Scientist: What surface does the binder cover on this GAF domain-containing protein from Rhodococcus? The binder is a nanobody, numbered sequentially rather than by an antibody scheme.

Target: MPDSVPGHAGEMTHGEDPAHRNDDPALMLLGRTRALCEGCLDTVGVDGSAVAVFAGDTTRDLVYATDSTAESIDELQFTLGEGPCLAAYRSHRPELHADMADPAESARWPAFAPELVALGVRGIYAFPLGLWNGGRVGVLELYSDKPRTLDGAQYRAAEDCAAMLGPTVLEELDPTRYPSVWTDPALFPHGNVHVAAGMMAGQLRISPADAISRLRAMAFAEERRITALAEDIIAARVTFPPEEPRGERG

Starting nanobody: QVQLQESGGGLVQAGGSLRLSCAASGSISIILVMGWYRQAPGKQRELVAHSTWGGNTKYADSVKGRFTISRDNAKNTVYLQMNSLKPEDTAVYYCNAFVLNEFIFRGEYWGQGTQVTVSS

Co-folded model of the target and the binder:
């Protein structure tokens, strides 16, 4: 929670679950995307899922996660700047890892894999969300709390879910139909990180990609969540004077 | 960042036609919505038409049947074909876009506007 929200949207929902947390309009936002993401659990046979949307290689946000573990997996990859989600997006090919505790499967992500296993997650599977014109939208990320190889039917079910999710999420991000989607900070938890990166880029006169990389390095070195560091930057509790060695002279 | 470049405005006689275009450039991943608003002197800016990435369109009642919006996603460009123009269509026409971009994720952008004047 966070809570207030709605005229704002909270993450955790509550409430009158029956399904609820706050209200019908919040349930209507991204409703088909959420339903597809939840339906993937049953049709694929995994323990949780999440959908992230990318705008280029460095800018992404979580759209929906079925549970707090799925949300933590996304946050961890975002904070560290490594993991199967980015890899699947960049390659346009699934990343399938039956057991991230196995060194042979985890060697590509030496910071991410130990943290993932500490969350109680063993299998992780990332499927790119494509569009029929070849465009990129994001990634469907699935996890299992036990070592698990997806068989052919499970693999096809995940591909089918990813294929339906791409167009669906874009339709539901349409601000002319769903204005709250565009303005609701709870739907896009990394929005402040992108604002902070832009402020850093301006203050240091570096590219936004370089700013994001530096912000991740700072968050990692300080053992902080990148979202908390972003809030400090936005509030001017942290600033970046132009005397940095990397200035425009490079 | 993202820039919207408009073209095609001008002076035309009532009953005539104009075609506006707006090209978006810069750090663009996906343009979710592109469209046109207009503002006549002394009036509030109003939606004329918009088109979503998926091809859905919407028109103001005052232009239905006369104006057609189309969109070329490969060129990040939106067009407004304006037929059967009336003096009431005289306004500055602004391009508008909602964009997923590499810097701030969700951005709304406006062009500088192009004047359309319909003489009787």
């Amino acid at each position: 929670m966070p809570d207030s929200v709605p005229g704002h949207a909270g993450e955790m929902t509550h409430g009158e679950d029956p399904a609820h947390r706050n209200d019908d309009p919040a349930l209507m936002l991204l409703g088909r995307t959420r339903a597809l993401c939840e339906g993937c659990l049953d049709t694929v046979g995994v323990d949780g899922s999440a959908v992230a949307v990318f705008a280029g290689d460095t800018t992404r946000d979580l759209v929906y996660a079925t549970d707090s573990t799925a949300e933590s997996i996304d946050e961890l990859q975002f904070t560290l700047g490594e993991g199967p989600c980015l890899a699947a997006y960049r390659s346009h090919r699934p990343e399938l890892h039956a057991d991230m505790a196995d060194p042979a499967e985890s060697a590509r992500w030496p910071a991410f894999a130990p943290e993932l296993v500490a969350l109680g997650v063993r299998g992780i599977y990332a499927f790119p969300l494509g569009l029929w014109n070849g465009g990129r939208v994001g990634v469907l990320e699935l996890y299992s709390d036990k070592p698990r190889t997806l068989d052919g039917a499970q693999y096809r079910a995940a591909e089918d879910c990813a294929a339906m999710l791409g167009p669906t999420v874009l339709e539901e991000l349409d601000p002319t139909r769903y204005p709250s989607v565009w303005t609701d900070p709870a739907l896009f938890p990394h929005g402040n990180v992108h604002v902070a990166a832009g402020m850093m880029a301006g203050q240091l006169r570096i590219s936004p990609a370089d700013a994001i990389s530096r912000l991740r390095a700072m968050a990692f070195a300080e053992e902080r969540r990148i979202t908390a560091l972003a809030e400090d930057i936005i509030a001017a509790r942290v600033t970046f004077p132009p005397e940095e060695p990397r200035g425009e002279r490079g | 960042q993202v820039q919207l470049q408009e073209s095609g405005g001008g002076l035309v006689q009532a009953g005539g036609s104009l075609r506006l275009s707006c090209a978006a450039s810069g750090s663009i991943s996906i343009i979710l919505v592109m469209g046109w608003y207009r503002q006549a002197p002394g009036k509030q800016r109003e939606l004329v038409a918009h088109s979503t990435w998926g091809g859905n369109t919407k028109y103001a009642d005052s232009v239905k049947g006369r104006f057609t919006i189309s969109r070329d996603n490969a060129k990040n460009t939106v067009y407004l074909q304006m037929n059967s123009l009336k003096p009431e269509d005289t306004a500055v026409y602004y391009c508008n876009a909602f964009v997923l971009n590499e810097f701030i994720f969700r951005g709304e952008y406006w062009g500088q506007g192009t004047q359309v004047t319909v003489s009787s």

Colleague: It covers target strands around Val53 and Asp61, helices bearing Leu170 and His194, and loops carrying Asn133, Pro175 and Trp182. All structures and binding effects here are computed, not measured.

Scientist: Taking that nanobody as the template, our running best, does L32I+W53Y+F98P+F105G help or hurt?

Colleague: It is predicted to hurt badly, leaving no reliable pose. In the binder's CDR3, Phe98 rests on target Pro175 and Trp182, while Phe105 reaches from target Val53 to His194. Losing both rings probably costs more than the conservative CDR1 and CDR2 swaps, though this step cannot separate them.

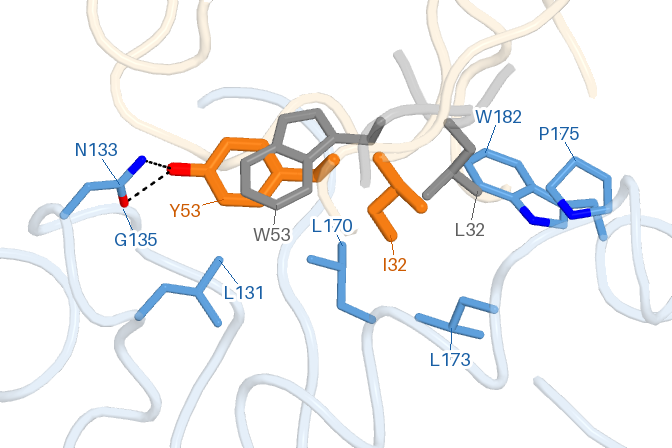
L32I and W53Y near target Leu173, Trp182 and Leu131, with old side chains gray, new ones orange and target residues blue. Only one of the repeated predictions is pictured each time, with dashes for its possible hydrogen bonds; the text goes by what most predictions agree on, which may be fewer bonds.

Scientist: Would it bind better or worse after T52N?

Colleague: Better, by prediction. Thr52 in CDR2 only grazes target Asp174 and Thr176. Asparagine's amide reaches farther and hydrogen-bonds to Asp174, a likely source of the gain, and binder Phe105 adds contact with target Arg60. This becomes the template.

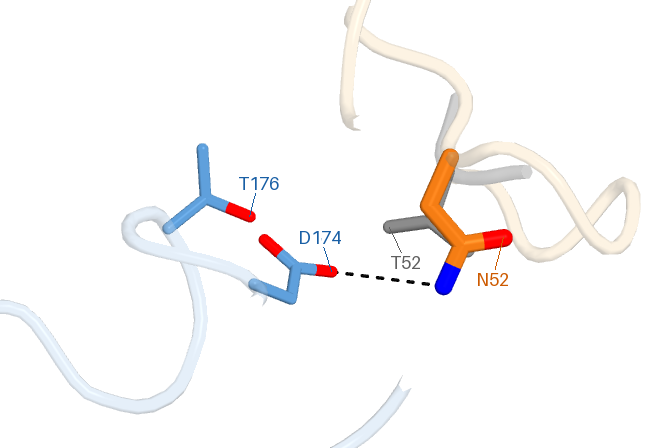
T52N beside target Asp174 and Thr176.

Scientist: Would the W53Y variant outcompete the template?

Colleague: Plausibly not; they are modelled as evenly matched. Either ring at this CDR2 position lies against target Leu131 and Leu170. Tyrosine adds a hydrogen bond to target Asn133, perhaps offsetting its smaller surface. The template stays.

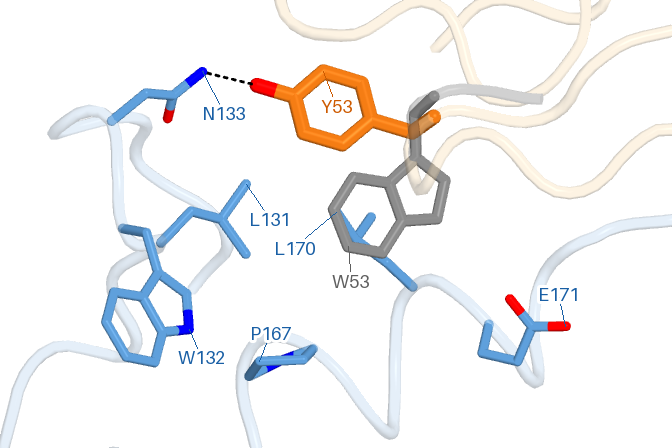
W53Y among target Leu131, Asn133 and Leu170.

Scientist: Assume S29D+F98Y+F103L+F105R were introduced. Is binding predicted to drop?

Colleague: Yes, steeply, with no dependable pose. In the template, CDR1's Ser29 touches target Ala55 and CDR3's Phe103 touches target Pro208. Charges at 29 and 105 may suit their partly nonpolar surroundings poorly, but any of the four mutations could contribute.

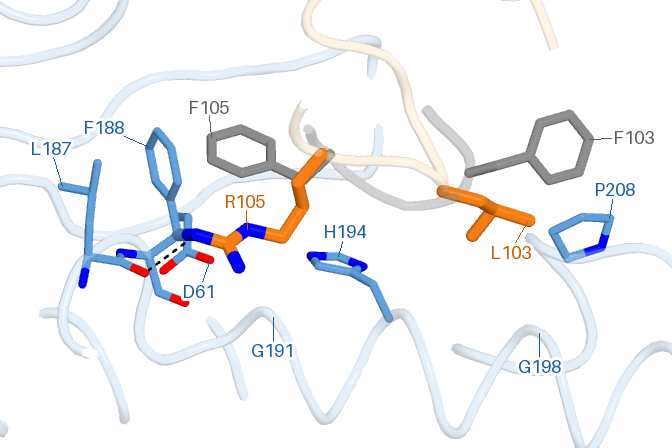
F105R and F103L near target Asp61, Phe188, His194 and Pro208.

Scientist: Sort W53Y+V99A+L100F+F103V into stronger binder, weaker binder or no change.

Colleague: Stronger, as computed, and it becomes the template. In CDR3, Phe100 settles onto target Val53 and Ala55, which leucine only brushed. Val103 keeps the contact with target Pro208, and Ala99, like valine, skims target Trp182. Binder Tyr53 bonds to target Asn133, and binder Ser29 to the target's Ala55 backbone. W53Y alone was neutral, so the CDR3 changes probably matter, individually or together.

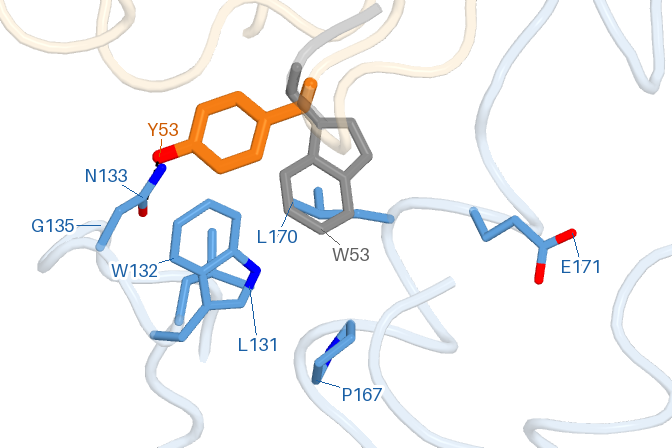
W53Y with target Leu131, Asn133 and Leu170.

Scientist: What consequence does L32Y+F100S+N101Q have?

Colleague: Predicted binding weakens, and the pose changes. In CDR1, Tyr32 keeps leucine's contacts with target Leu170 and Trp182 and adds others, including a hydrogen bond to Asp61. But Ser100 trades target Val53 and Ala55 for Asp61, and CDR3's Gln101 loses asparagine's light contacts. The new bond may not repay the lost hydrophobic packing at 100, so the template stands.

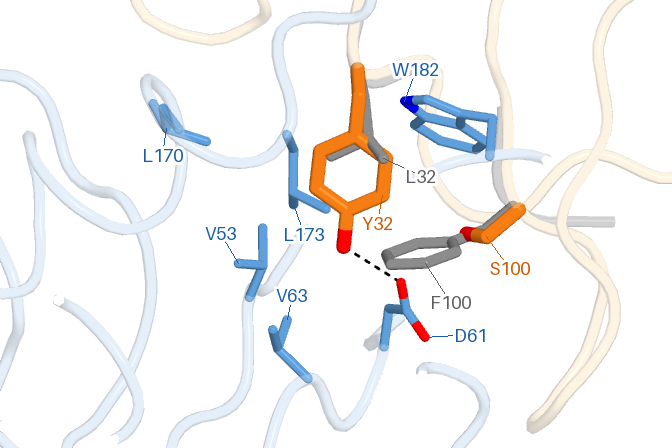
L32Y and F100S near target Val53, Asp61 and Trp182, with the old binder laid onto the new pose.

Scientist: Does H50L+V103Q+F105H+G107M help or hurt?

Colleague: It hurts greatly in the prediction, and no convincing pose emerges. CDR2's His50 normally leans on target Thr176, and CDR3's Gly107 lies by target Trp182. Histidine keeps a ring at 105 but is more polar, as is glutamine at 103. That may disfavor packing on target Phe188 and Pro208, though blame cannot be assigned.

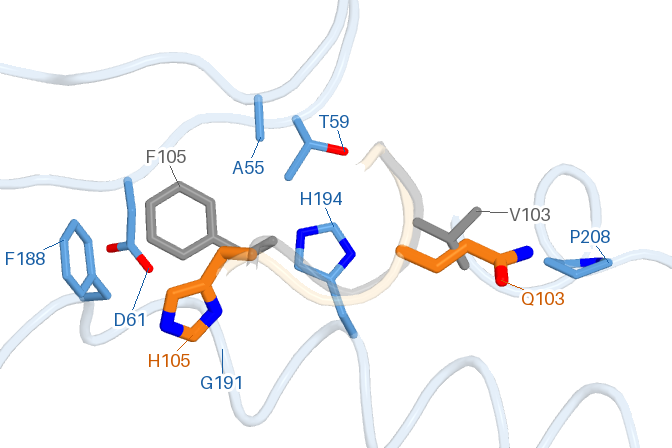
F105H and V103Q near target Phe188, His194 and Pro208.

Scientist: Better or worse after Y53K?

Colleague: Worse, the prediction says. Lysine merely brushes target Leu131, giving up tyrosine's packing on Leu170 and its bond to Asn133. Binder Ser29 also loses its hydrogen bond. Since tryptophan and tyrosine perform alike, this patch seems to favor a broad ring over a flexible, charged chain. Tyr53 stays.

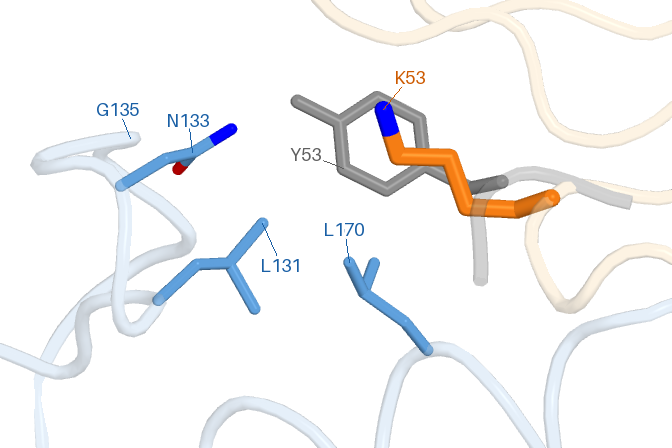
Y53K beside target Leu131, Asn133 and Leu170.

Scientist: Would I30M+V33M+N56D+N101P outcompete the template?

Colleague: No, it is expected to lose heavily, with no trustworthy pose. In CDR1, Ile30 fits against target Val137 and Leu170, and Val33 against Thr176. Asn56 in CDR2 and Asn101 in CDR3 touch little. Longer methionines might crowd the interface, or proline might bend CDR3, but neither is tested alone.

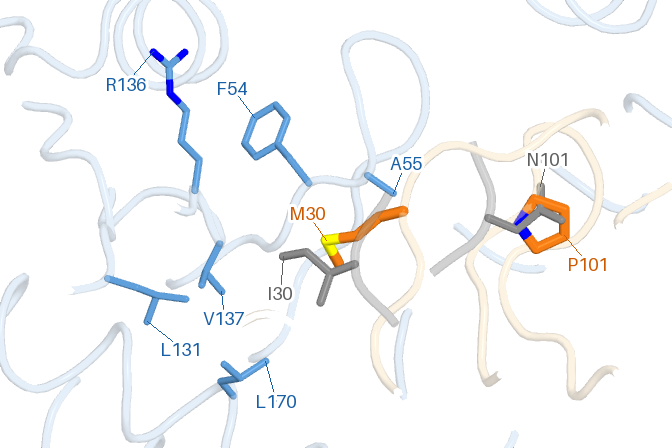
I30M and N101P near target Ala55, Val137 and Leu170.

Scientist: Assume L32I+N56S+F100L were introduced. Is binding predicted to drop?

Colleague: No, it is predicted to rise, and this becomes the template. Ile32 contacts target Leu173 and Asp174 instead of Leu170 and Trp182. Leu100 holds target Val53 and Ala55, so that contact needs no ring. Ser56 just reaches target Glu171, to which binder Asn52 gains a hydrogen bond, while binder Ser29 loses its own. A better fit around Glu171 and Asp174 may explain the joint gain.

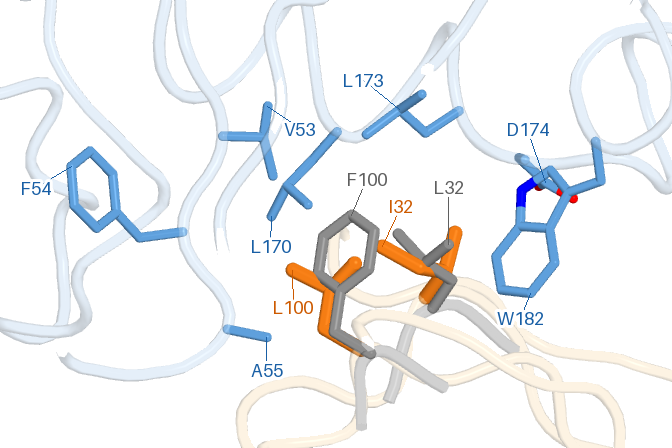
F100L and L32I near target Val53, Ala55, Leu173 and Asp174.

Scientist: Which bin for N52Q+G54T+S56N: stronger, weaker or no change?

Colleague: No predicted change, so the template stays. Within CDR2, Gln52 keeps the hydrogen bond to target Asp174 but drops the one to Glu171. Thr54 and Asn56 both bond to Glu171 instead. Extra bonds may gain little where they only replace bonds to water.

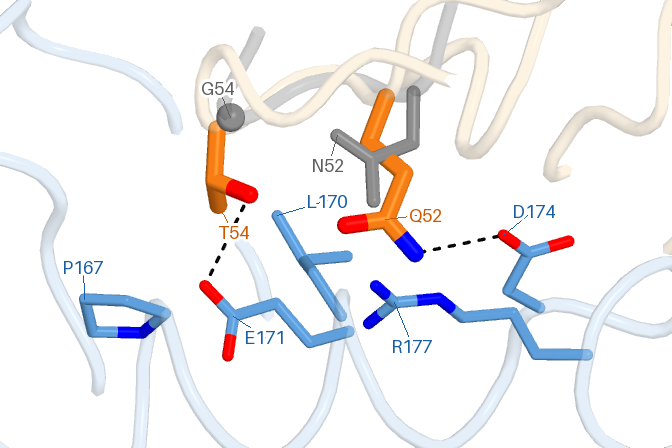
N52Q and G54T near target Pro167, Glu171 and Asp174.

Scientist: What does F98R do to binding?

Colleague: Modelled binding becomes far weaker. Arginine still touches target Pro175 and Trp182, and although binder Val33 loses target Asp174, the contacts hardly explain so large a fall. Presumably a charged group is costly where a nonpolar ring lay against two other rings. Phe98 stays.

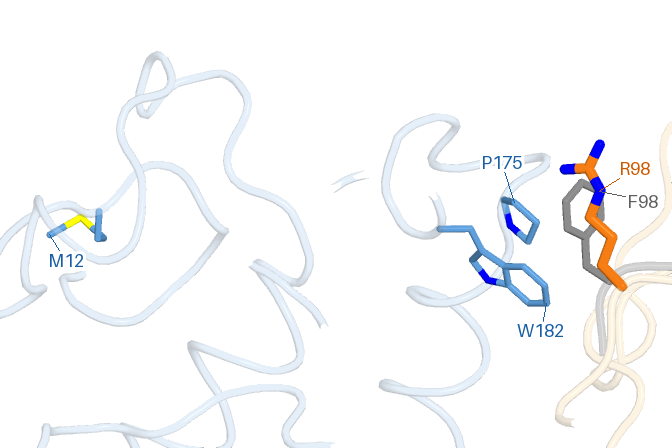
F98R against target Pro175 and Trp182.

Scientist: Does R106H help or hurt?

Colleague: Neither, by prediction, so the template keeps arginine. Histidine at this CDR3 position still lies against target Trp182 and Phe188, but lacks arginine's hydrogen bond to the Trp182 backbone. Binder Asn52 also loses its bond to target Asp174, while binder Phe98 gains target Thr176. Packing seems to matter more at 106 than the bond.

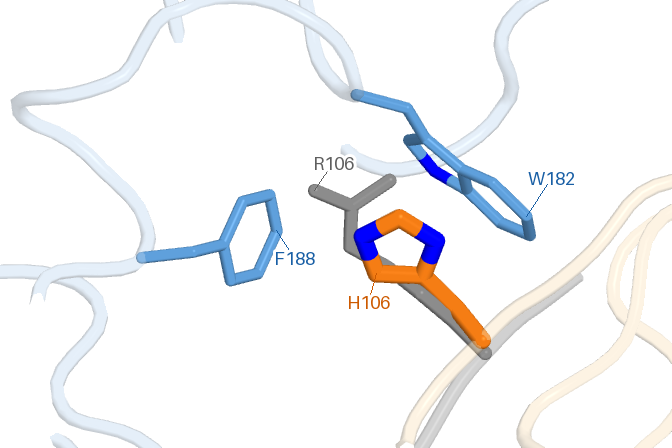
R106H beside target Trp182 and Phe188.

Scientist: Would binding be better or worse with F98K+E102Q+I104A?

Colleague: Worse, as modelled, and we keep the template. In CDR3, Gln102 preserves its backbone bond to target Thr59, and Ala104 remains as peripheral as isoleucine. Lys98 still meets target Pro175 and Trp182, but binder Asn52 loses both hydrogen bonds, though binder Ser29 regains one. Given F98R, the charge at 98 is the likeliest cause.

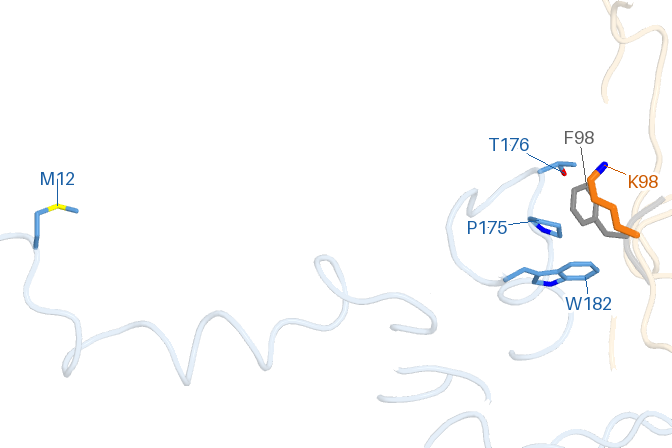
F98K near target Pro175, Thr176 and Trp182.

Scientist: Would G54Q+S56I+A99P+G107Y beat the template?

Colleague: No, it is predicted to lose. The pose shifts, bringing binder Gln54 onto target Leu170 and binder Tyr107 onto target Pro208, where the glycines touched little. Meanwhile binder Ile30 leaves Leu170, Asn52 loses its bond to target Glu171, and Pro99 makes no lasting contact. Added bulk may displace better contacts than it creates.

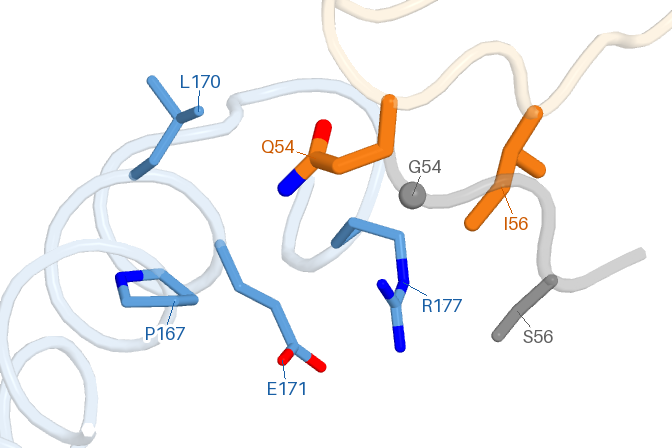
G54Q and S56I near target Leu170, Glu171 and Arg177.

Scientist: Suppose we introduce S29T+N52Y+F105A+G107R. Is binding predicted to drop?

Colleague: Yes, sharply, and the pose becomes uncertain. Tyrosine replaces the compact amide bonding to target Glu171 and Asp174, while alanine removes the ring spanning target Val53, Phe188 and His194. Either could be costly, as could the added bulk at 29 and 107.

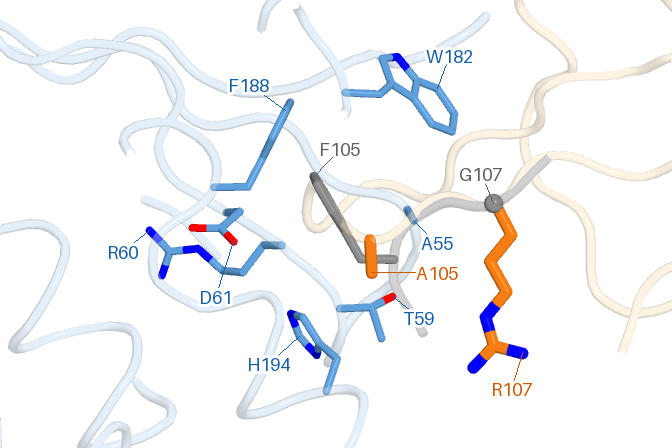
F105A and G107R near target Asp61, Trp182 and Phe188, with the variant laid onto the earlier design's pose.

Scientist: Is V33R+I104H+F105E+R106F stronger, weaker or unchanged?

Colleague: Much weaker by prediction, with no credible pose. Glutamate at 105 would put a negative charge near target Asp61, and arginine at 33 could crowd target Thr176. The effects of His104 and Phe106 cannot be separated from these. The template stays.

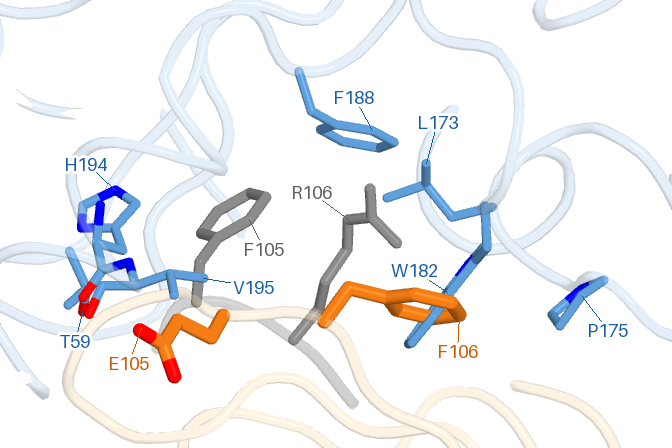
F105E and R106F near target Trp182, Phe188 and His194, with the variant laid onto the earlier design's pose.

Scientist: Which design is best overall?

Colleague: The one carrying L32I+T52N+W53Y+N56S+V99A+F103V. It has a confidently modelled interface and is predicted to bind far better than the start.

Final nanobody: QVQLQESGGGLVQAGGSLRLSCAASGSISIIIVMGWYRQAPGKQRELVAHSNYGGSTKYADSVKGRFTISRDNAKNTVYLQMNSLKPEDTAVYYCNAFALNEVIFRGEYWGQGTQVTVSS

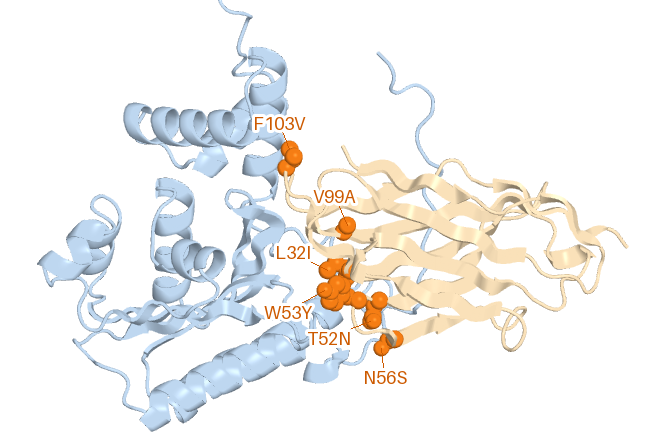
The final complex, with the target pale blue, the binder pale orange and side chains that differ from the start as orange spheres.

Scientist: So what does this target want from a binder?

Colleague: The predictions favor a hydrophobic CDR3, with Phe98 on target Pro175 and Trp182, leucine or phenylalanine at 100 on target Val53 and Ala55, and Phe105 against target Phe188 and His194. Every variant replacing Phe105 fares far worse, though always alongside other mutations. Valine suffices at 103, and arginine or histidine serves at 106.

In CDR2, they favor an amide at 52 facing target Glu171 and Asp174, and an aromatic ring at 53 over target Leu131 and Leu170. In CDR1, the best design uses branched nonpolar residues at 30, 32 and 33. They disfavor positive charge at 53 or 98 and, less certainly, bulky additions that shift the pose.